The target is a protein-tyrosine phosphatase-like protein from Russulales.

Target sequence: MLSINTPTWQTSLLTAARERNGRQWPSFDRGRTASEVLPRVYLTDLFTARDETQLSTLGITHVISVIEHAPTFPQTHPLRTLHIPLSDSSDQDILAHLPTTTSFIRDALAESPDSRVMVHCLMGISRSATVVCAYLVATARVTPHEALMAVREKRGIVSPNIGFLSQLDRYADQLLGGQGRPRRAKTGKNVAETMRKLREAQRGPKLGSSSSTVSDVTSAPSG

Starting binder: MSEEDFDDKEFKGGVPILLPVGDYVLALSALPALSNKKEDYGKVRILADVYDKKTDEISKVRQVMDLDELKPSIPESNYEELKKRVEKKKQ

The predicted pose of the binder on its target:
Amino acid sequence: MLSINTPTWQTSLLTAARERNGRQWPSFDRGRTASEVLPRVYLTDLFTARDETQLSTLGITHVISVIEHAPTFPQTHPLRTLHIPLSDSSDQDILAHLPTTTSFIRDALAESPDSRVMVHCLMGISRSATVVCAYLVATARVTPHEALMAVREKRGIVSPNIGFLSQLDRYADQLLGGQGRPRRAKTGKNVAETMRKLREAQRGPKLGSSSSTVSDVTSAPSG
Amino acid sequence: MSEEDFDDKEFKGGVPILLPVGDYVLALSALPALSNKKEDYGKVRILADVYDKKTDEISKVRQVMDLDELKPSIPESNYEELKKRVEKKKQ
């Protein structure tokens, strides 16, 4: 379980965790945040994704879990869930799942302007980030690199493993038809405008406001 | 040391520190709480979620320790920020 190089404080902390009876602390996840990497789409780690307070505060309605075991979620919070059993290894076949995860995100966001999708793995760095990048490639028709940079702008620690980056390239090739005409002909200004238009089109109401009225008064709802 | 001995201010924008330890993952705040007692400047209070990979259970644990003991386990930038804040308290 523990190596001889494990710091004493970690050993002590694990011992305390095993003695769980009677020791209750409020949640202290103050240093953890779900990153809203696109309007109504969040990237996070496992701990935030299972936190009832975070799910409720953010109004999460749909969850994609890209992790070995299916997580347990609070039963008092109704969720639509998709579990992709997968480890964070370069030889794992994430590509096979990208059409399904892309469709799940699209369908969730189209279902209601109140839909909010959380995509997570263990750390919110590689597996889940790949899923969001794939959604961007499919939806905004940007390159994998452009998608990765857009996601990293909102969550700076994002770093898919090298095998997943290769598989994103293959996904982009499948979607762009393999004509050999790369989308990279766009300038940086064109990509930024593409992302701005996607974000504006995808934007939903802030929590605690109504979005049921469609009108020409197109200001962002106040929170 | 009791909870009132630590500055438990909100930390924004931080990504938690995740530490794999055997069959467990420890999730720590990006910036642990610092002691507000002069004789204990350099003490930090860790609040951790402990994920057991075998059971899928999460436990919550509290531990007080010296900042220097934490240094090898956290990113350099997090340590430097904590150290900077400790020095500011000494002023």
């Amino acid at each position: 379980m523990l190596s001889i190089n494990t710091p004493t404080w970690q050993t002590s902390l694990l011992t305390a965790a095993r003695e769980r009876n009677g020791r209750q602390w409020p949640s202290f996840d103050r240093g953890r945040t779900a990153s809203e990497v696109l309007p109504r789409v969040y990237l996070t780690d496992l701990f935030t994704a299972r936190d009832e307070t975070q799910l409720s505060t953010l109004g999460i309605t749909h969850v994609i879990s890209v992790i070995e075991h299916a997580p347990t979620f609070p039963q008092t919070h109704p969720l639509r869930t998709l579990h992709i059993p997968l480890s964070d290894s370069s030889d794992q076949d994430i590509l096979a799942h990208l059409p399904t995860t892309t469709s799940f995100i699209r369908d969730a966001l189209a279902e209601s302007p109140d839909s909010r999708v959380m995509v997570h793995c263990l750390m919110g760095i590689s597996r889940s980030a790949t899923v969001v990048c794939a959604y961007l490639v499919a939806t905004a028709r940007v390159t994998p690199h452009e998608a990765l940079m857009a996601v990293r702008e909102k969550r700076g620690i994002v770093s898919p493993n090298i095998g997943f980056l290769s598989q994103l390239d293959r996904y982009a090739d499948q979607l762009l038809g393999g004509q050999g005409r790369p989308r990279r002909a766009k300038t940086g200004k064109n990509v930024a405008e593409t992302m701005r238009k996607l974000r504006e089109a995808q934007r939903g109401p802030k929590l605690g406001s109504s979005s049921s009225t469609v009108s020409d008064v197109t200001s962002a709802p106040s929170g | 040391m009791s909870e009132e001995d630590f500055d438990d201010k909100e930390f924004k924008g931080g990504v938690p520190i995740l530490l794999p330890v055997g069959d467990y993952v420890l999730a720590l705040s990006a910036l642990p709480a610092l002691s507000n007692k002069k004789e204990d400047y350099g003490k930090v209070r860790i609040l951790a979620d402990v994920y057991d990979k075998k059971t899928d259970e999460i436990s919550k644990v509290r531990q007080v320790m010296d900042l220097d003991e934490l240094k090898p386990s956290i990113p350099e930038s997090n340590y430097e920020e904590l150290k900077k804040r400790v020095e500011k308290k000494k002023q």

All structures and effects on binding described here are computed by a model, not measured.

Round 1: what happens when the starting binder, our first incumbent, receives D8R, E57K and R62E? Its loop residue Asp8 has no stable target contact, while on strand 4, Glu57 forms a salt bridge with target Arg20 and Arg62 rests against target Trp25.

Prediction: These edits are expected to reduce affinity sharply and are discarded. No reliable bound arrangement emerges. Lys57 may repel the arginine that glutamate attracted, but any of the three charge reversals could contribute.

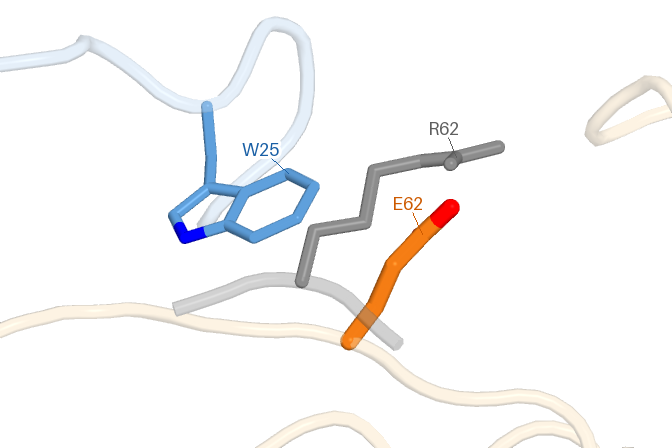
R62E beside target Trp25, with the old side chain in gray, the new one in orange and target residues in blue. Here and below, any dashes link polar atoms that lie close in one sampled model; the description keeps to bonds found in a majority of the models.

Round 2: how does the binder respond to L26S, L47W and Q63Y? Leu26 on strand 2 touches target Gln10 and Leu14, Leu47 on strand 3 meets target Phe28, and Gln63 on strand 4 hydrogen-bonds to the backbone of target Trp9 and Leu13.

Prediction: The combination is predicted to be severely damaging, so the incumbent stays. The binder cannot be placed with confidence. Serine may remove useful nonpolar surface while the larger rings crowd their neighbors.

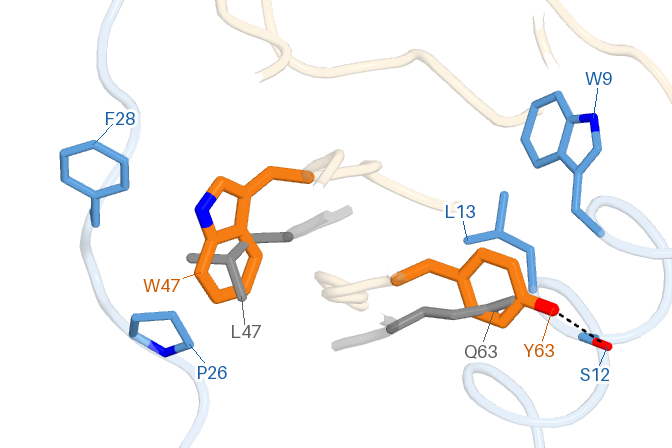
Q63Y and L47W with target Trp9, Leu13 and Phe28.

Round 3: what follows from F11S, L47F and K53E? In the binder's loops, Phe11 grazes target Arg30 and Gly31, and Lys53 grazes target His69. Leu47 lies against target Phe28.

Prediction: All three are predicted to be tolerated together, but bring no clear gain and are not kept. Phe47 still meets target Phe28, and the edited loop residues remain marginal contacts. Position 47 apparently accepts another hydrophobic shape.

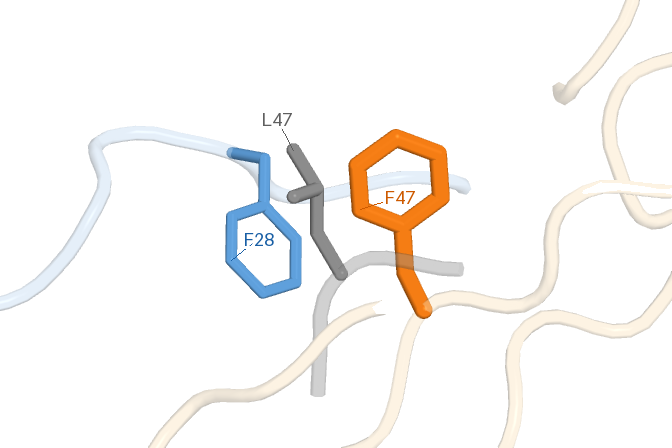
L47F next to target Phe28.

Round 4: what does Q63F do by itself? It replaces the binder glutamine that hydrogen-bonds to the backbone of target Trp9 and Leu13.

Prediction: Q63F is expected to enhance affinity, and this variant becomes the incumbent. Phe63 packs against the same two residues, suggesting that this hydrophobic patch rewards a nonpolar ring more than a polar amide. The binder also shifts: strand 1 gains contacts with target Gly31, Asp45 and Met123, while losing those with Ile157 and Leu14.

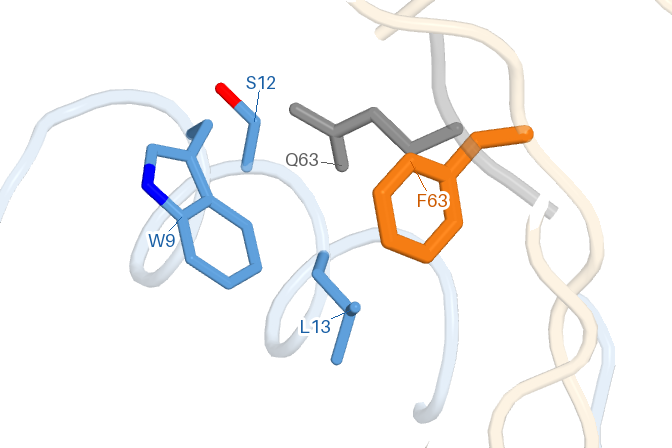
Q63F among target Trp9, Ser12 and Leu13.

Round 5: how does V15E fare? In the incumbent, Val15 on strand 1 has no persistent partner on the target.

Prediction: A large loss of affinity is expected, and valine stays. Glu15 only brushes target Arg155 and Ile157, and binder Pro16 loses its contact with target Gly31. A charge without a firm salt bridge may be costly here, though the contacts do not explain so large an effect.

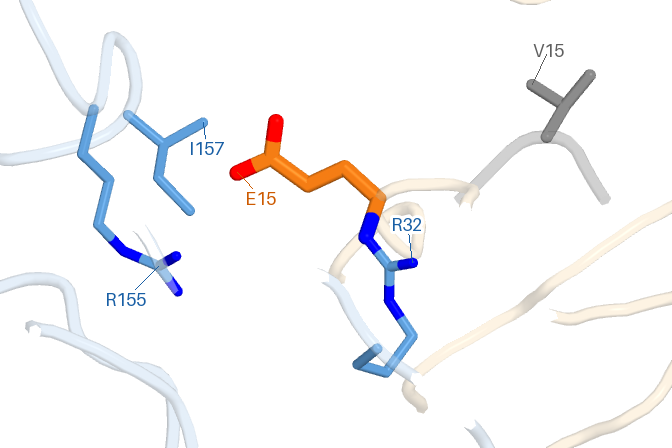
V15E in superposed binders, near target Arg32, Arg155 and Ile157.

Round 6: what is the effect of E76K? Glu76 sits in the binder's second helix and makes no lasting target contact.

Prediction: The edit is predicted to be damaging and is dropped. Lys76 does not engage the target either, so direct contacts offer no explanation.

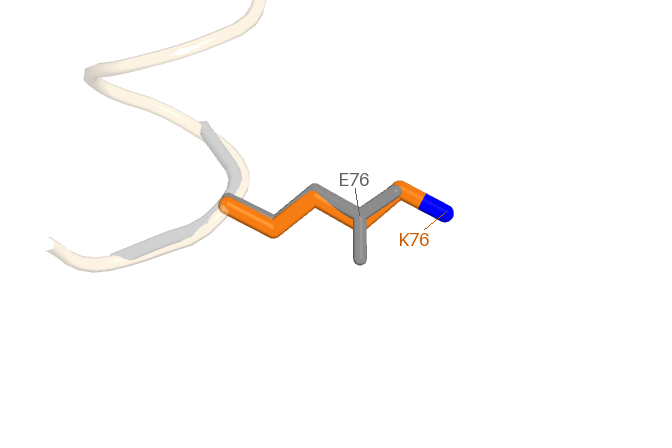
E76K in superposed binders, with no target residue near enough to draw.

Round 7: what comes of L18Y? Leu18, on binder strand 1, nestles against target Asp45, Phe47 and Met123.

Prediction: Affinity is expected to stay about the same, and the incumbent keeps leucine. Tyr18 hydrogen-bonds to target Asp45 and still packs against it and Met123, but no longer against Phe47. The polar gain may offset the lost hydrophobic contact.

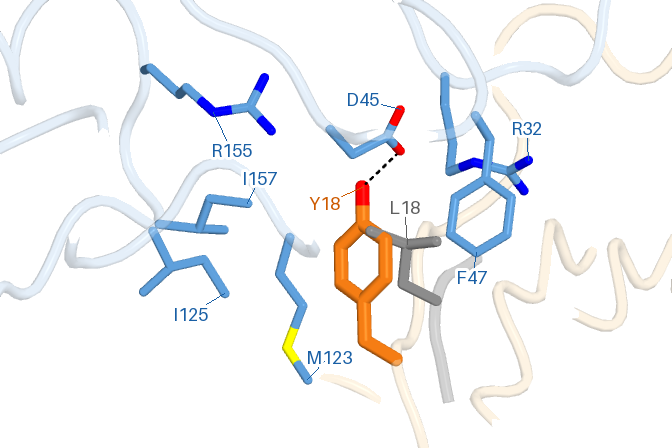
L18Y surrounded by target residues including Asp45, Phe47 and Met123.

Round 8: how do A48F, R62S and F63Y act together? Binder Ala48, on strand 3, touches target Leu13. Binder Arg62 lies near the similarly charged target Arg23, and Phe63 rests on target Trp9 and Leu13.

Prediction: This set is predicted to be highly damaging and is rejected. The model finds no convincing complex. Phenylalanine may be too large for position 48, or the hydroxyl of Tyr63 may suit the hydrophobic patch poorly. Tyr63 also appeared in round 2, but neither round isolates it.

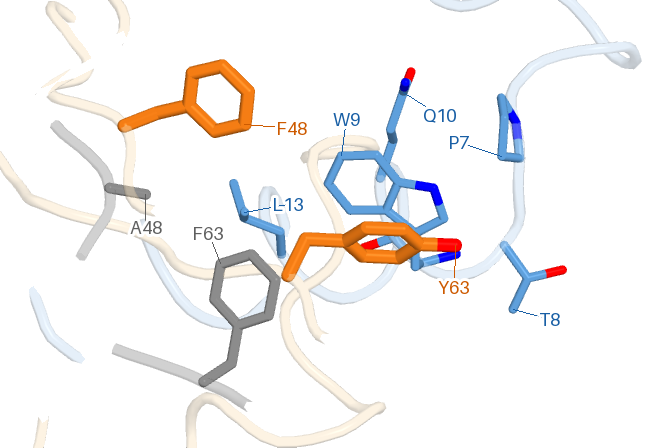
F63Y and A48F in an overlay with target Trp9, Gln10 and Leu13.

Round 9: what does S59T bring? Ser59, on binder strand 4, contacts target Ala17.

Prediction: Threonine is predicted to be tolerated, leaving the incumbent unchanged. Thr59 keeps the contact with target Ala17 and also reaches Arg20. There seems to be room for its extra methyl group, but little reward.

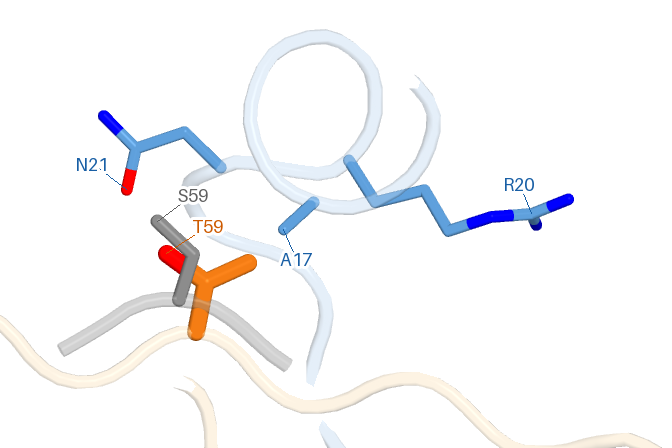
S59T beside target Ala17, Arg20 and Asn21.

Round 10: what if D56N and D68K accompany S59T? On binder strand 4, Asp56 touches target His69 and Ser59 touches target Ala17. Asp68, in helix 1, has no regular target partner.

Prediction: Together they are expected to reduce affinity, and the set is not adopted. Asn56 stays against target His69 and adds a hydrogen bond to the backbone of Ala70. Thr59 still meets target Ala17, Lys68 remains unengaged, and binder Pro16 parts from target Gly31. These small changes do not clearly explain the decline.

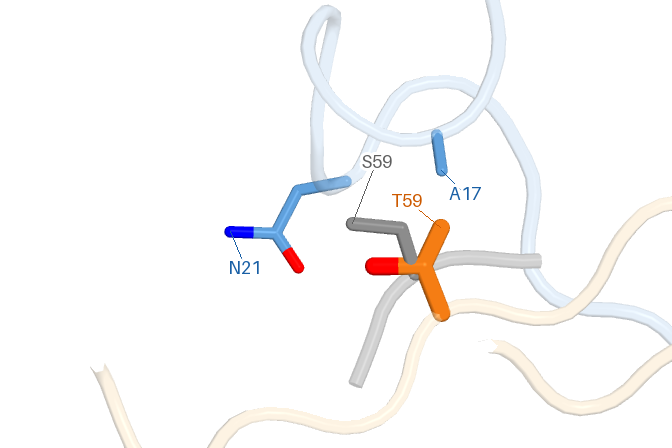
S59T with target Ala17 and Asn21.

Round 11: where do L18Q, L26R and L28W lead? Binder Leu18 contacts target Asp45, Phe47 and Met123. On strand 2, Leu26 now leans on target Leu13, and Leu28 skims target Trp9.

Prediction: Expected affinity falls steeply, so all three leucines remain. No dependable pose is found. Polar or charged side chains probably match these largely hydrophobic surfaces poorly, although the bulk of Trp28 could also matter.

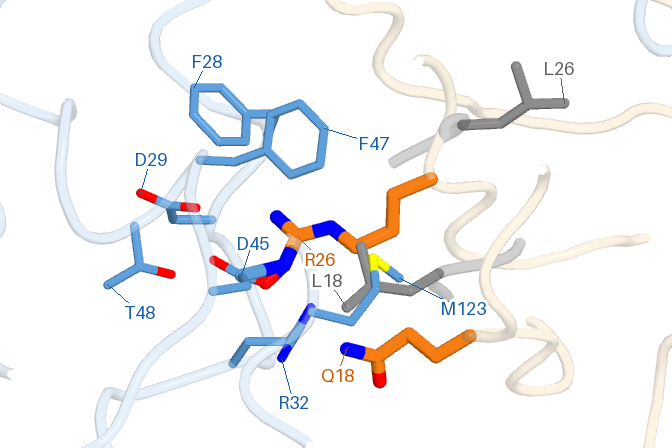
L26R and L18Q with target residues including Phe28, Asp45, Phe47 and Met123.

Round 12: what results from D56N, D68K and S73G? Binder Asp56 touches target His69, Asp68 has no stable contact, and loop residue Ser73 hydrogen-bonds to target Gln10.

Prediction: The trio is predicted to be advantageous and joins Q63F in the new incumbent. Asn56 still meets target His69, Lys68 stays free, and Gly73 bonds to target Gln10 through its backbone. Neighboring Pro72 now packs against target Pro7 and makes a backbone hydrogen bond to Trp9, which gains contact with binder Leu28 but loses it with Phe63.

Glycine's flexibility may let the loop settle closer to the target. Round 10 shared the other two edits, which points toward S73G, but it also carried S59T, so the comparison does not isolate the cause.

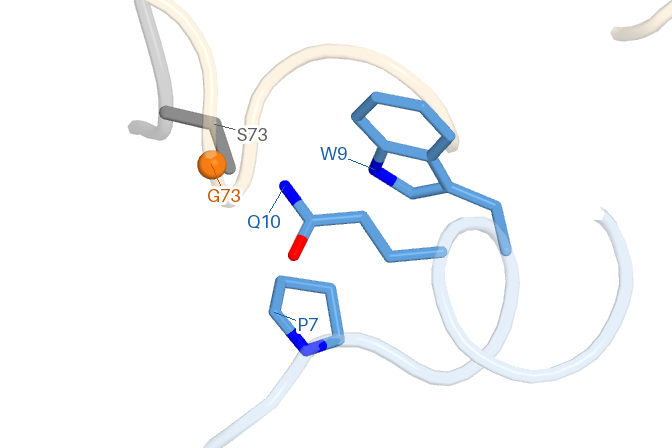
S73G near target Pro7, Trp9 and Gln10.

Round 13: how does binder strand 1 take V15E, L18Y and P20T? Val15 lacks a consistent partner, Leu18 meets target Asp45, Phe47 and Met123, and Pro20 also rests on that methionine.

Prediction: The edits are expected to reduce affinity, and the incumbent stands. In a shifted pose, Glu15 reaches target Ile157, while Tyr18 keeps leucine's partners, hydrogen-bonds to target Asp45 and adds Ile125. Thr20 only grazes target Met123. Given the single edits in rounds 5 and 7, V15E is a likelier cause than L18Y, though losing proline may contribute.

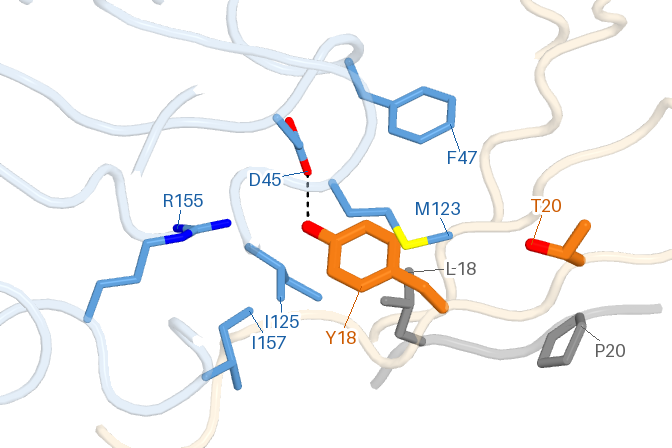
L18Y and P20T in superposed binders, with target Asp45, Phe47, Met123 and Ile125.

Round 14: what happens with A27N? Ala27, on binder strand 2, sits against target Phe47.

Prediction: This single edit is predicted to be severely damaging, and alanine is retained. The variant has no trustworthy bound pose. Asparagine is probably too large or too polar for the space against the aromatic ring.

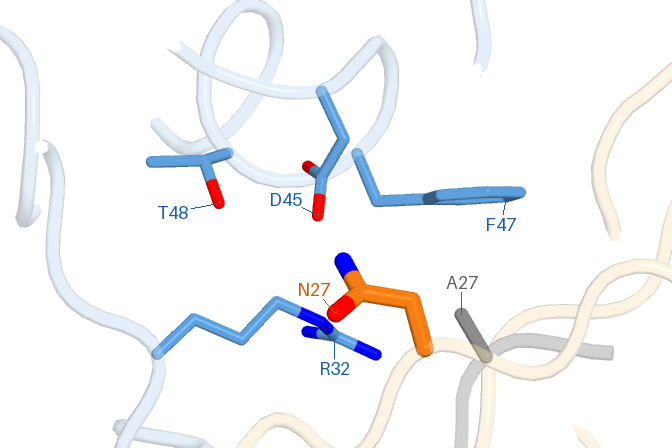
A27N in an overlay with target Arg32, Asp45, Phe47 and Thr48.

Round 15: what do K12R, A48S and L70V do? Binder loop residue Lys12 lightly touches target Asp29, and Ala48 meets target Leu13. Leu70, in helix 1, packs against target Trp9 and hydrogen-bonds to it through the backbone.

Prediction: Although they look conservative, these edits are expected to reduce affinity greatly and are set aside. The model cannot settle on a complex. Ser48 may bury a hydroxyl against target Leu13, or the shorter Val70 may fit Trp9 poorly, but their effects cannot be separated.

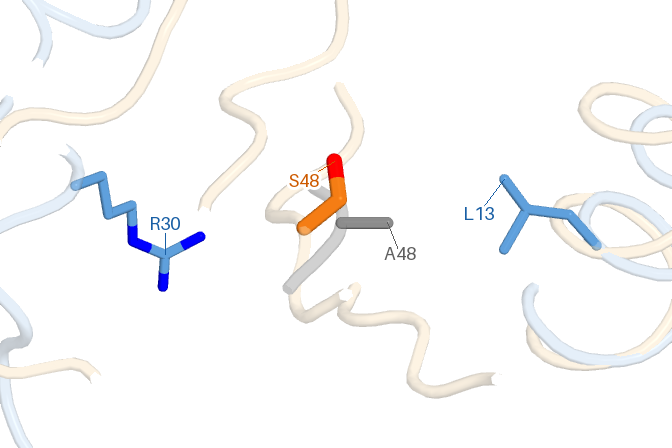
A48S in an overlay with target Leu13 and Arg30.

The best design is the incumbent from round 12, carrying D56N, Q63F, D68K and S73G. Its interface is modelled with confidence, and its predicted binding is far better than that of the starting binder.

Final binder: MSEEDFDDKEFKGGVPILLPVGDYVLALSALPALSNKKEDYGKVRILADVYDKKTNEISKVRFVMDLKELKPGIPESNYEELKKRVEKKKQ

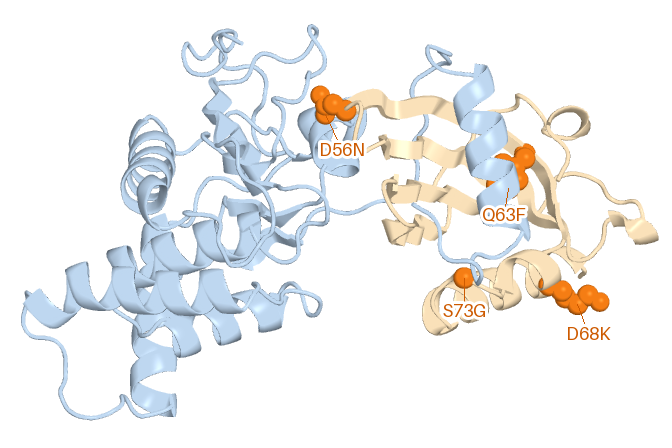
The whole final complex, with the target in pale blue, the binder in pale orange and the side chains changed by D56N, Q63F, D68K and S73G as orange spheres.

The predictions favor a binder that covers two hydrophobic patches on this target. The first, around target Trp9, Leu13 and Ala17, takes nonpolar side chains: binder Leu19, Leu26, Leu28, Ala48, Val50, Val61, Phe63, Met65 and Leu70. Phenylalanine is preferred to glutamine at 63, and the nearby loop holding Gly73, favored together with Asn56 and Lys68, supplies backbone hydrogen bonds.

The second patch, around target Phe47, Leu122 and Met123, is covered by binder Leu18, Pro20, Val25, Ala27, Tyr51 and Ile58. Position 27 appears to need a small nonpolar side chain, whereas 18 accepts leucine or tyrosine. Alongside, binder Asp49 provides a negative charge for target Arg30 and Arg32, though no round tests it.

The predictions disfavor Asn27, Glu15 and Lys76 in the binder. Less certainly, because the edits came in groups, they argue against polar residues at 26, replacing Ala48, tyrosine at 63 and reversing the charges at 57 and 62. Overall, they favor preserving a close nonpolar fit, and an extra hydrogen bond alone is no assurance of better predicted affinity.